Editing a minibinder against L-fucose mutarotase

The target is L-fucose mutarotase, with this sequence: MLKGLNPLLSPELLSTLRAMGHGDEIAIVDGNYPGVEHARRLIRLDGHGIVPVLDAVLSVLPIDDFVPDAIFRSTVKAERDKLDPVHEEMIDCCTRHEPHRQVVPLVGADFYNRVRAAHAVIQTSEPRLYANIILRKGVIYPEQAADHAVEKAEVDPFTY

The starting binder is: QRYSDEELFERLKAAGNNHRKRRAIMKELYRRHPEYQRAERFAASASPEKKKEIEELKEKIAKQ

Predicted starting complex, target first:
Amino acid sequence: MLKGLNPLLSPELLSTLRAMGHGDEIAIVDGNYPGVEHARRLIRLDGHGIVPVLDAVLSVLPIDDFVPDAIFRSTVKAERDKLDPVHEEMIDCCTRHEPHRQVVPLVGADFYNRVRAAHAVIQTSEPRLYANIILRKGVIYPEQAADHAVEKAEVDPFTY
Amino acid sequence: QRYSDEELFERLKAAGNNHRKRRAIMKELYRRHPEYQRAERFAASASPEKKKEIEELKEKIAKQ
């Protein structure tokens, strides 16, 4: 384990997230998702639900701000707008980390094809159905990298 | 408060795809108006009718 890192961030998961470039995508999928067949690279986090894993990944992964939408979820069958309790939990988690972003539903093949193109898939044991999400990696800006050691200057947060 | 709610919504519209500005503005609006956060976070999943309700809420907040 490491100081300041969520315990769910295993060595393999950390290596995968660090190796991803700007615009690479990672999927986090429920226990019924065909991860072995769909994944280009499979990371197993068996015994864990989707929300704790999502929270752990979002704690370290920058989300892409070069595109309008960078967080996508599967839907209840073809019902684009329907929200089950698990979707609300996932959206609440995303809002806590990325308050300015929407979690965009993708119906059917649009979701599955995007997972097949993703850099990696994290397989969870989430028992609730349709609990799948895709994250598109962003950048760490130079001022963010510098902030690890230095206080922010006087900057109006509403203009940045 | 440096900016009124109306000014924050105007700045949010002007920010376009500037995510850093959007993040800062949205965090402040959510801090001021938890009911807005509860509604807006689901906007991408909302029906057209529900999206109208969210827009009406934003207008009410801006006019306070």

All structures and binding effects described here are computed predictions rather than measurements.

Round 1. The starting design is the current lead, and its E28, in helix 2, rests against the target's F158. What does E28→M do?

Result: The edit is predicted to impair binding severely and is dropped. The binder no longer has a reliable placement on the target. Methionine would seem a natural neighbor for an aromatic ring, so the original contact does not explain the loss.

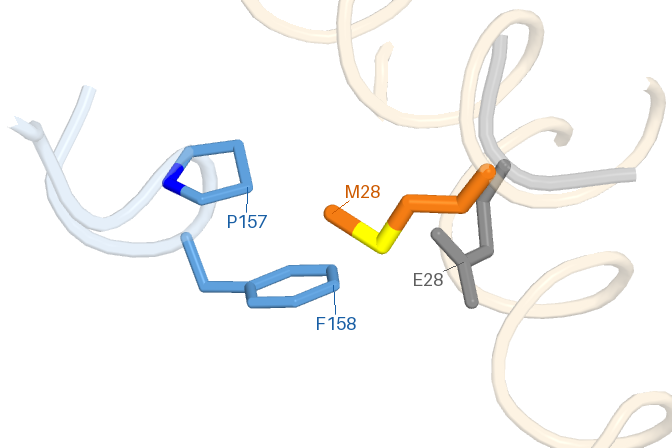
Binder edit E28→M near target P157 and F158, with the old side chain gray, the new one orange and target residues blue. The close-ups each come from a single predicted structure, whose polar contacts are dashed; some don't hold up in repeat predictions, and the text doesn't count them.

Round 2. M26, also in the binder's helix 2, packs against the target's H100. How does M26→S fare?

Result: It is predicted to weaken binding greatly, leaving the binding geometry uncertain, and is discarded. Serine is short and polar, and probably cannot cover the histidine as methionine does.

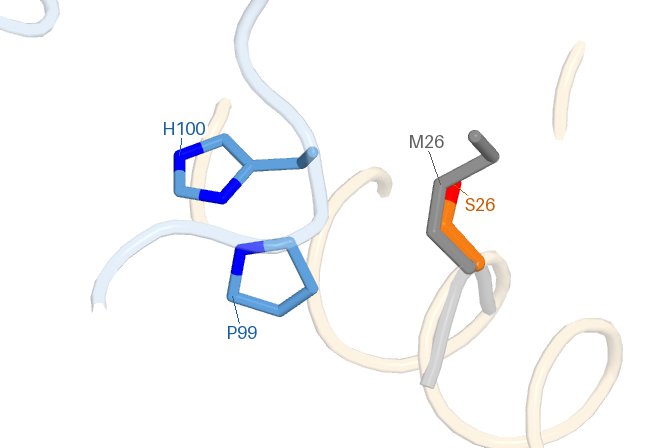
M26→S, overlaid on the earlier design's pose, with target P99 and H100.

Round 3. The binder's K21, in helix 2, lies against the target's T159 and Y160, while its loop residue A46 only grazes target D81. What follows from K21→D together with A46→G?

Result: The pair is predicted to impair binding sharply, with no dependable pose, and neither edit is kept. Aspartate reverses a charge and shortens the side chain, while glycine may loosen the loop. Either could be responsible.

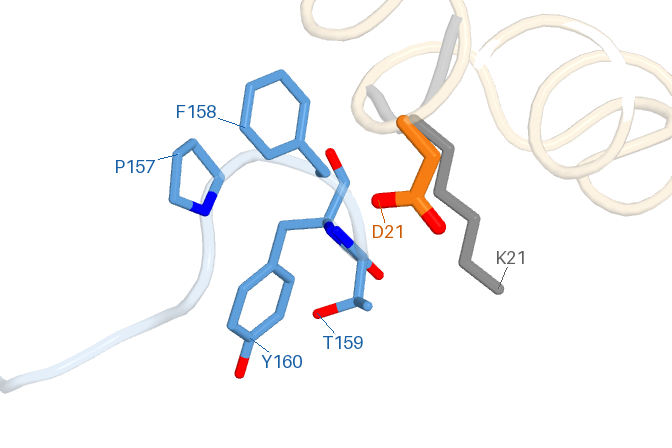
K21→D, superimposed on the earlier design's pose, with target P157, F158, T159 and Y160.

Round 4. In helix 3, the binder's F42 sits against the target's L83, E88 and I91. What is the effect of adding a hydroxyl with F42→Y?

Result: Phenylalanine stays, because tyrosine is predicted to weaken binding substantially. No convincing arrangement of the complex emerges. The patch is largely nonpolar and may lack the room or a hydrogen-bond partner for the hydroxyl.

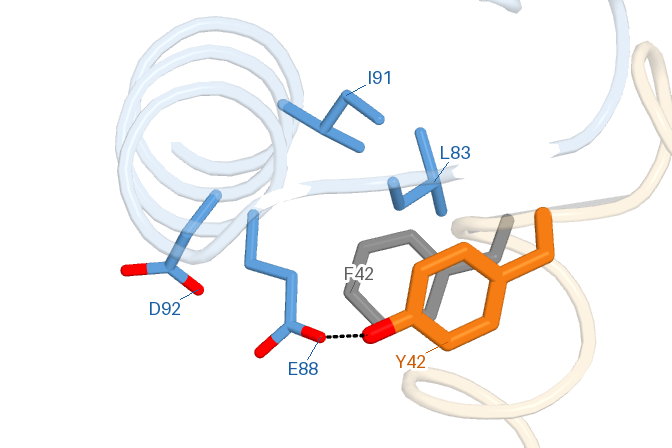
F42→Y with target L83, E88, I91 and D92.

Round 5. Next door, the binder's R41 packs against target I91, D92 and T95 and forms a salt bridge with D92. What happens with R41→E?

Result: The charge reversal is predicted to impair binding heavily and is rejected. The binder's placement becomes uncertain, plausibly because a negative glutamate now faces the negative D92.

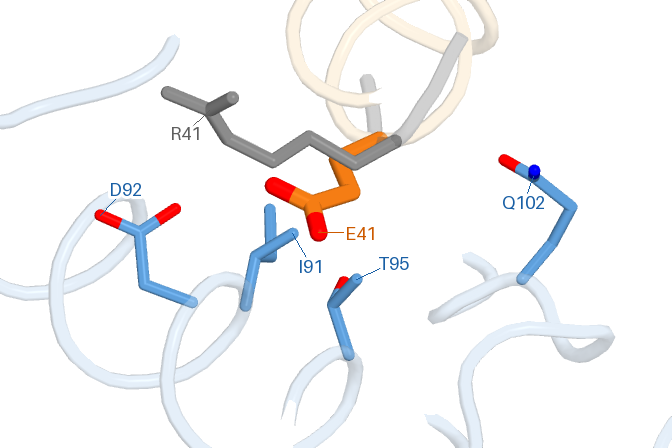
R41→E, laid over the earlier design's pose, with target I91, D92, T95 and Q102.

Round 6. The binder's E28 still rests on target F158. How does E28→Q, which keeps the shape but removes the charge, compare with the current lead?

Result: This edit is predicted to weaken binding greatly, again without a trustworthy pose, so E28 remains. Both replacements tried here are neutral, which suggests that the charge matters, perhaps within the binder itself. The contact with F158 offers no explanation.

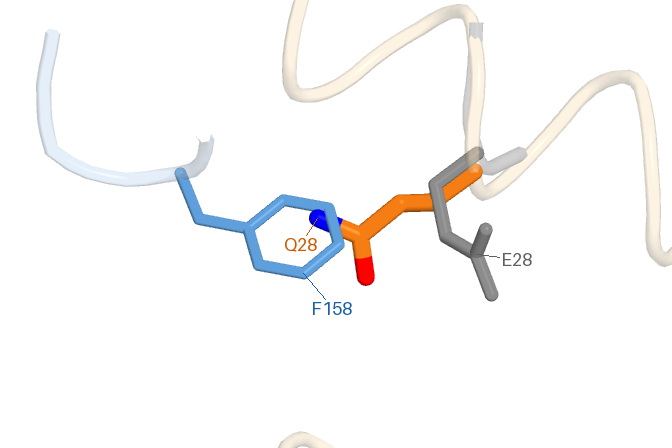
E28→Q, placed on the earlier design's pose, with target F158.

Round 7. The binder's R11, in helix 1, only brushes target T159. Its A44, in helix 3, packs against target Q102 and V104 and hydrogen bonds to Q102 through its backbone. What do R11→K and A44→V do together?

Result: They are predicted to impair binding severely, no reliable pose is found, and both are dropped. Branched valine may crowd a close approach to the target's strand, although the lysine cannot be ruled out as the cause.

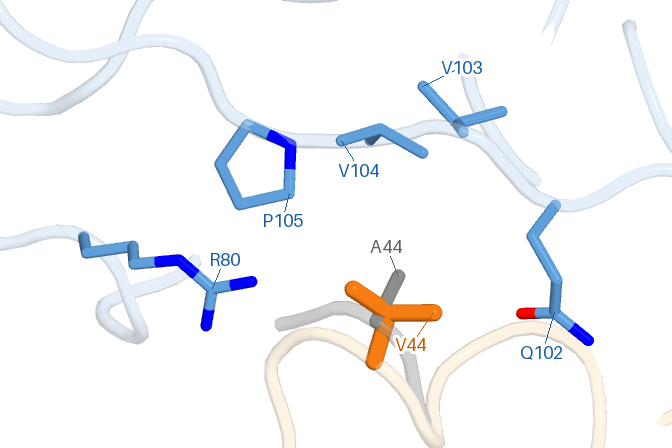
A44→V with target R80, Q102, V103, V104 and P105.

Round 8. The binder's M26 contacts target H100, and the backbone of its E40, in helix 3, hydrogen bonds to target Q102. What comes of combining M26→F with E40→Q?

Result: The combination is predicted to improve binding and becomes the current lead. F26 packs against target P99 as well as H100, and Q40 keeps the backbone bond. A flat aromatic ring may cover the proline and histidine more fully, while losing a negative charge may suit a surface with several acidic residues. Neither edit is tested alone, so the credit cannot be assigned.

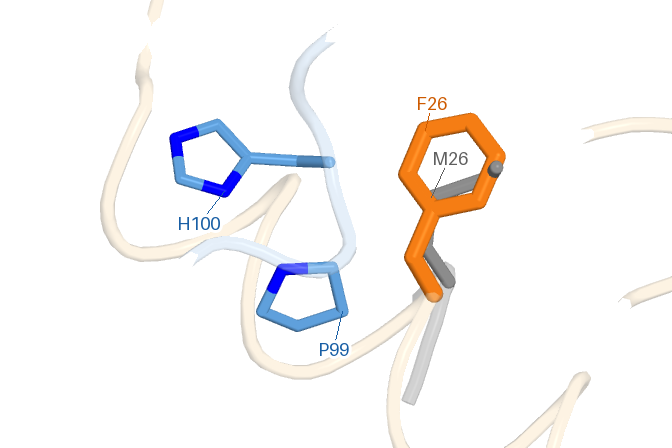
M26→F with target P99 and H100.

Round 9. The binder's S45, in helix 3, hydrogen bonds to target R73 and touches L83. What does S45→L change?

Result: Leucine is predicted to weaken binding drastically and is not adopted. The complex has no well-defined pose. The larger side chain cannot make serine's hydrogen bond and may not fit the space.

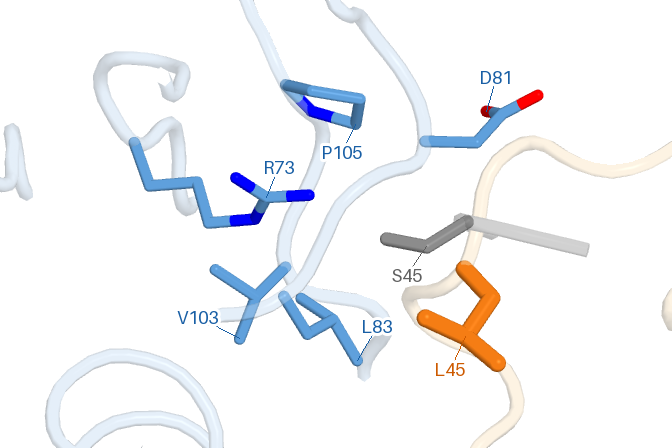
S45→L with target R73, D81, L83, V103 and P105.

Round 10. In the current lead, H19 of helix 2 packs against target D65 and H100, hydrogen bonding to H100 and to the backbone of D65. How does H19→D turn out?

Result: It is predicted to strengthen binding and joins the current lead. D19 keeps the packing and the bond to H100, loses the bond to the D65 backbone, and gains a salt bridge with target R101. That attraction seems to outweigh the cost of placing a negative charge near D65.

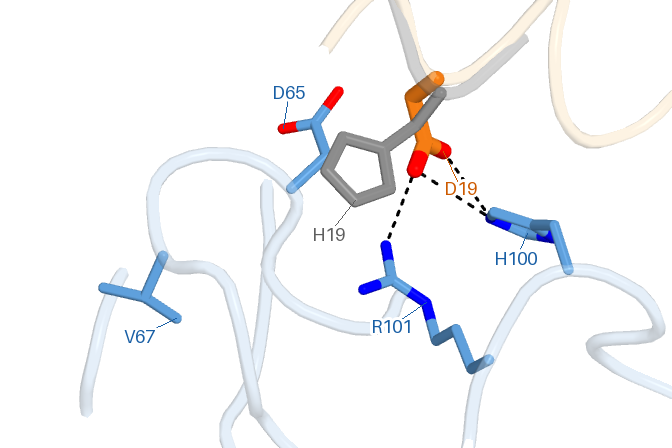
H19→D with target D65, V67, H100 and R101.

Round 11. The binder's R41 now packs against target I91 and retains its salt bridge with D92. What is the outcome of R41→Q?

Result: Glutamine is predicted to improve binding, and the edit is carried forward. Q41 packs against target I91 and T95 and hydrogen bonds to D92. A positive charge is apparently unnecessary here. The shorter side chain may fit more snugly, and its amide can donate a hydrogen bond to D92, which the charged glutamate of round 5 could not.

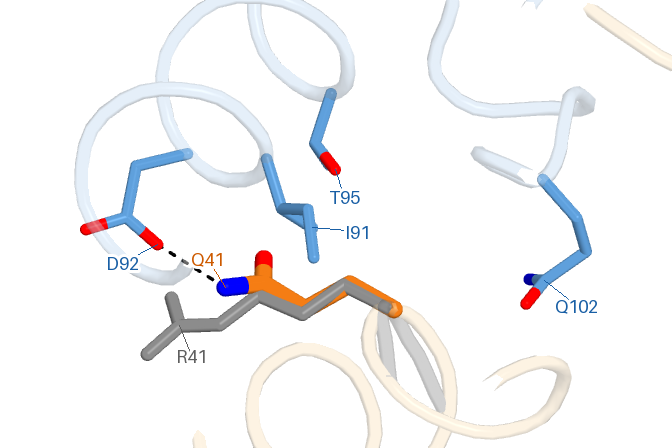
R41→Q with target I91, D92, T95 and Q102.

Round 12. The binder's F42 continues to contact target L83, E88 and I91. What happens when F42→Q puts a polar side chain there?

Result: The edit is predicted to impair binding markedly and is set aside. Q42 makes only glancing contact with L83. Nearby, the binder's Q41 loses its packing on target T95, the A43 backbone its bond to target Q102, and S45 its bond to target R73. The ring probably seats this whole stretch of helix 3.

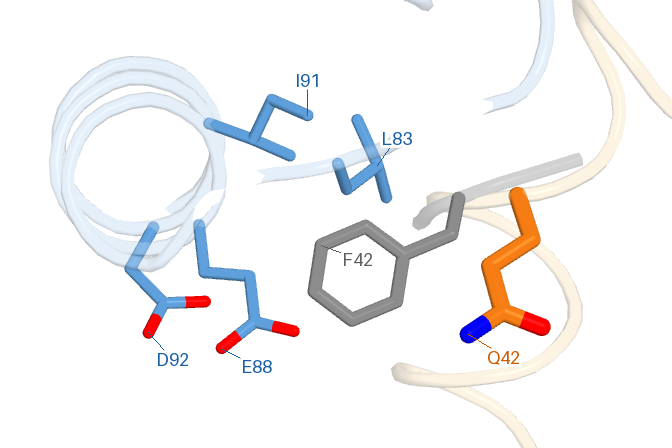
F42→Q with target L83, E88, I91 and D92.

Round 13. In helix 2, the binder's R20 forms a salt bridge with target E143, and its F26 lies against target P99 and H100. How do R20→Q and F26→W fare as a pair?

Result: Together they are predicted to weaken binding greatly, with no credible pose, and the current lead stands. Glutamine cannot form the salt bridge, and tryptophan may be too bulky, but this round cannot separate the two effects.

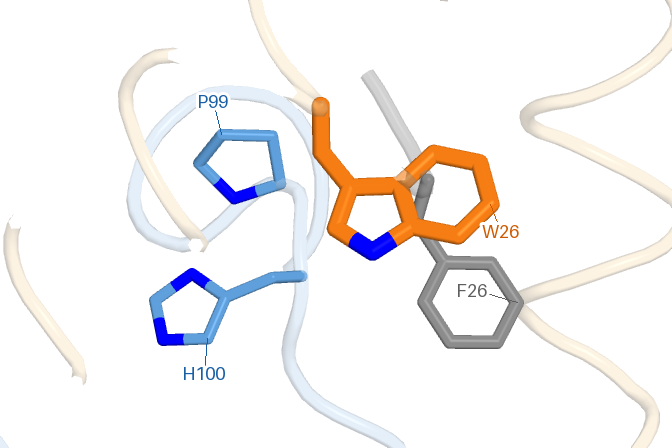
F26→W with target P99 and H100.

Round 14. The binder's Q41 packs against target I91 and T95 and hydrogen bonds to D92. What does removing its side chain with Q41→G do?

Result: Glycine is predicted to impair binding severely, so Q41 is retained. G41 only skims target I91, T95 and Q102, and the binder's A43 loses its backbone bond to Q102. The binder's Q1 and Y3 gain backbone hydrogen bonds with target Y160 and F158, respectively, and Q1 also packs on Y160, but this does not compensate. The lost side-chain contacts and glycine's tendency to loosen helices probably both contribute.

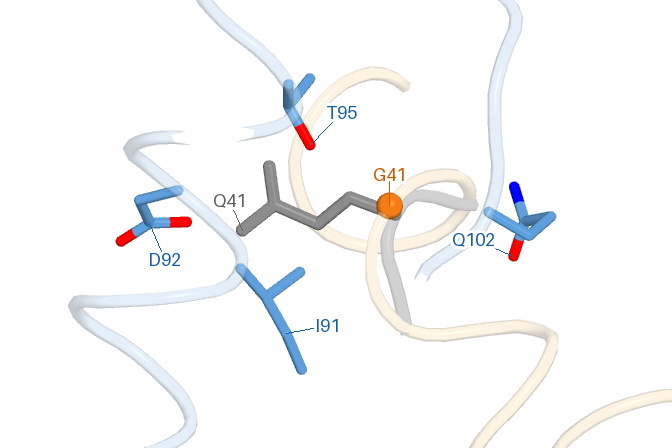
Q41→G with target I91, D92, T95 and Q102.

Round 15. The binder's F42 meets target L83, E88 and I91 with an aromatic ring. What is the effect of F42→L, nonpolar but smaller?

Result: This is predicted to weaken binding by a wide margin and is not kept. L42 scarcely reaches L83, and the pose shifts. The binder's R22 and A43 lose their hydrogen bonds to target H100 and Q102, and its Q41 leaves target T95. Meanwhile, binder R2 gains a salt bridge with target D156, and binder Y3 and L8 settle against target F158. Being nonpolar appears insufficient at position 42 without the right shape.

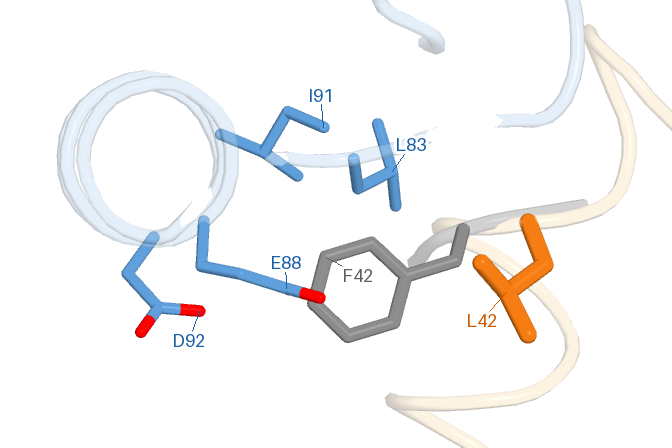
F42→L with target L83, E88, I91 and D92.

Round 16. S47, in a binder loop, makes only light contact with target D81. What follows from S47→D?

Result: The edit is predicted to impair binding sharply and is discarded. D47 still just touches D81, and the binder's A44 gains a backbone hydrogen bond to target R80. Repulsion between the aspartates is a possible cause, though such a faint contact hardly explains so large a loss.

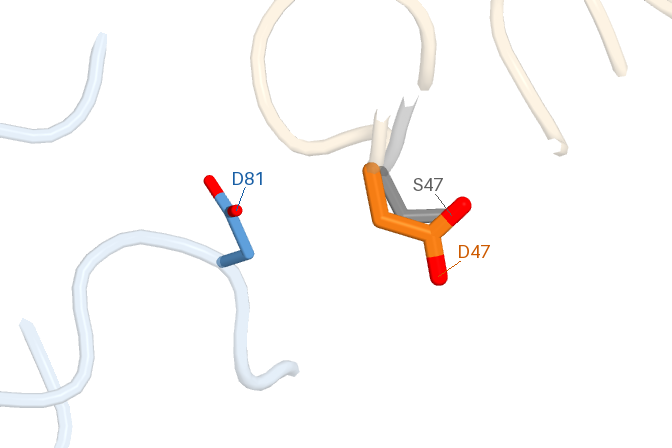
S47→D with target D81.

Round 17. The binder's Y30, in helix 2, packs against target T95 and P99 and hydrogen bonds to the P99 backbone. How does Y30→L compare?

Result: Y30 stays, as leucine is predicted to weaken binding greatly and leaves the pose unresolved. Leucine has neither the ring nor the hydroxyl, so it probably gives up both packing and the hydrogen bond.

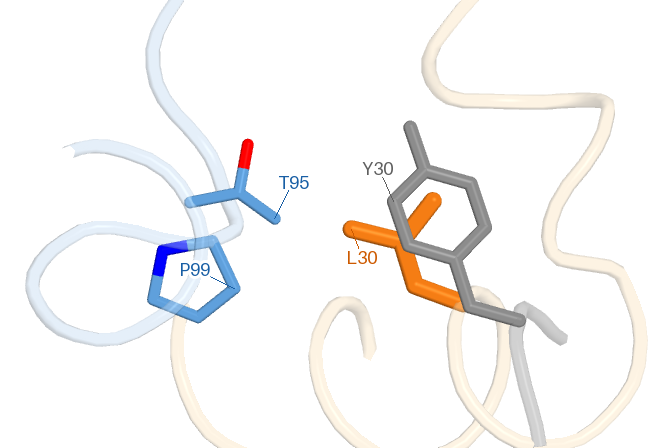
Y30→L with target T95 and P99.

Round 18. The binder's F42 occupies the patch formed by target L83, E88 and I91. What does the larger ring system of F42→W do there?

Result: Tryptophan is predicted to impair binding severely and is rejected. W42 finds no consistent contact with the target. As with leucine, the binder's R22 and A43 lose their hydrogen bonds and its Q41 leaves target T95. The results for tyrosine, glutamine, leucine and tryptophan together suggest a site closely matched to phenylalanine.

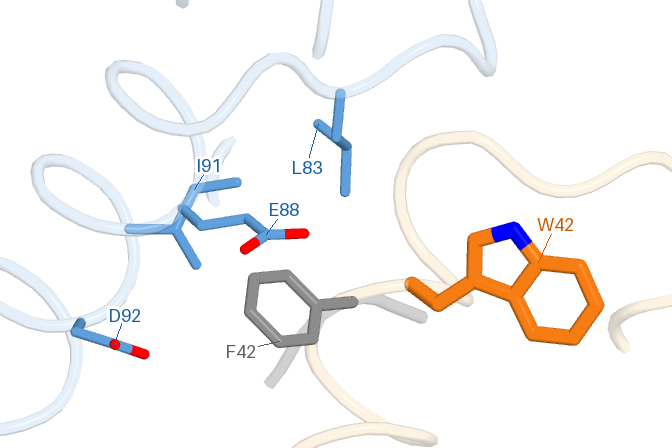
F42→W with target L83, E88, I91 and D92.

Round 19. The binder's F26 packs against target P99 and H100, and its A43, in helix 3, makes a backbone hydrogen bond to target Q102. What comes of F26→R with A43→I?

Result: The pair is predicted to weaken binding substantially, yields no dependable pose, and is dropped. Arginine replaces a ring with a flexible, charged chain, while isoleucine adds bulk where the backbone approaches the target. Either change might account for the loss.

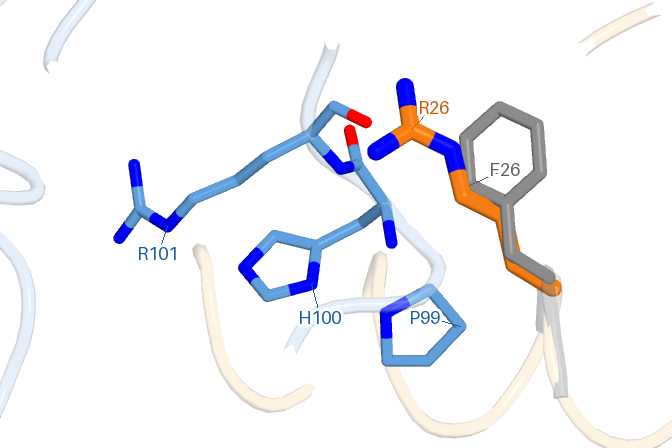
F26→R, overlaid on the earlier design's pose, with target P99, H100 and R101.

The best design is the lead from round 11, carrying H19→D, M26→F, E40→Q and R41→Q. It is predicted to bind far better than the starting design, and its interface is modelled with confidence.

Its sequence is: QRYSDEELFERLKAAGNNDRKRRAIFKELYRRHPEYQRAQQFAASASPEKKKEIEELKEKIAKQ

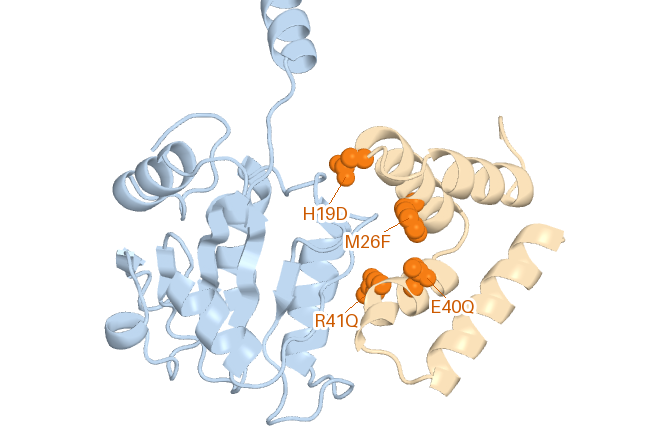
The whole final complex, with the target pale blue, the binder pale orange and side chains that differ from the start shown as orange spheres.

The predictions favor a binder whose helix 2 covers the target loop from H97 to R101. Aromatic F26 and Y30 pack around target P99, with Y30 also bonding to its backbone. Aspartate at binder position 19 pairs with target R101. The binder's R20 and R23 form salt bridges with target E143 and E98, while R22 and R23 bond to the loop's backbone, although none of these arginines is tested alone.

In helix 3, the predictions favor phenylalanine at 42 against target L83, E88 and I91, neutral glutamine at 41 beside target D92 and T95, and small, polar serine at 45 for target R73. The backbones of binder Q40, A43 and A44 bond to target Q102. Keeping the alanines small looks prudent, though that evidence comes only from paired edits.

The predictions argue against glutamate or glycine at binder position 41, any tested replacement of F42, serine at 26, leucine at 30 or 45, and aspartate at 47. They also favor keeping E28, for reasons the contacts leave unclear. Contacts with the target's tail, from D156 to Y160, are absent from the final interface and do not rescue the variants that gain them, so the modelled preference is for a close fit of helices 2 and 3.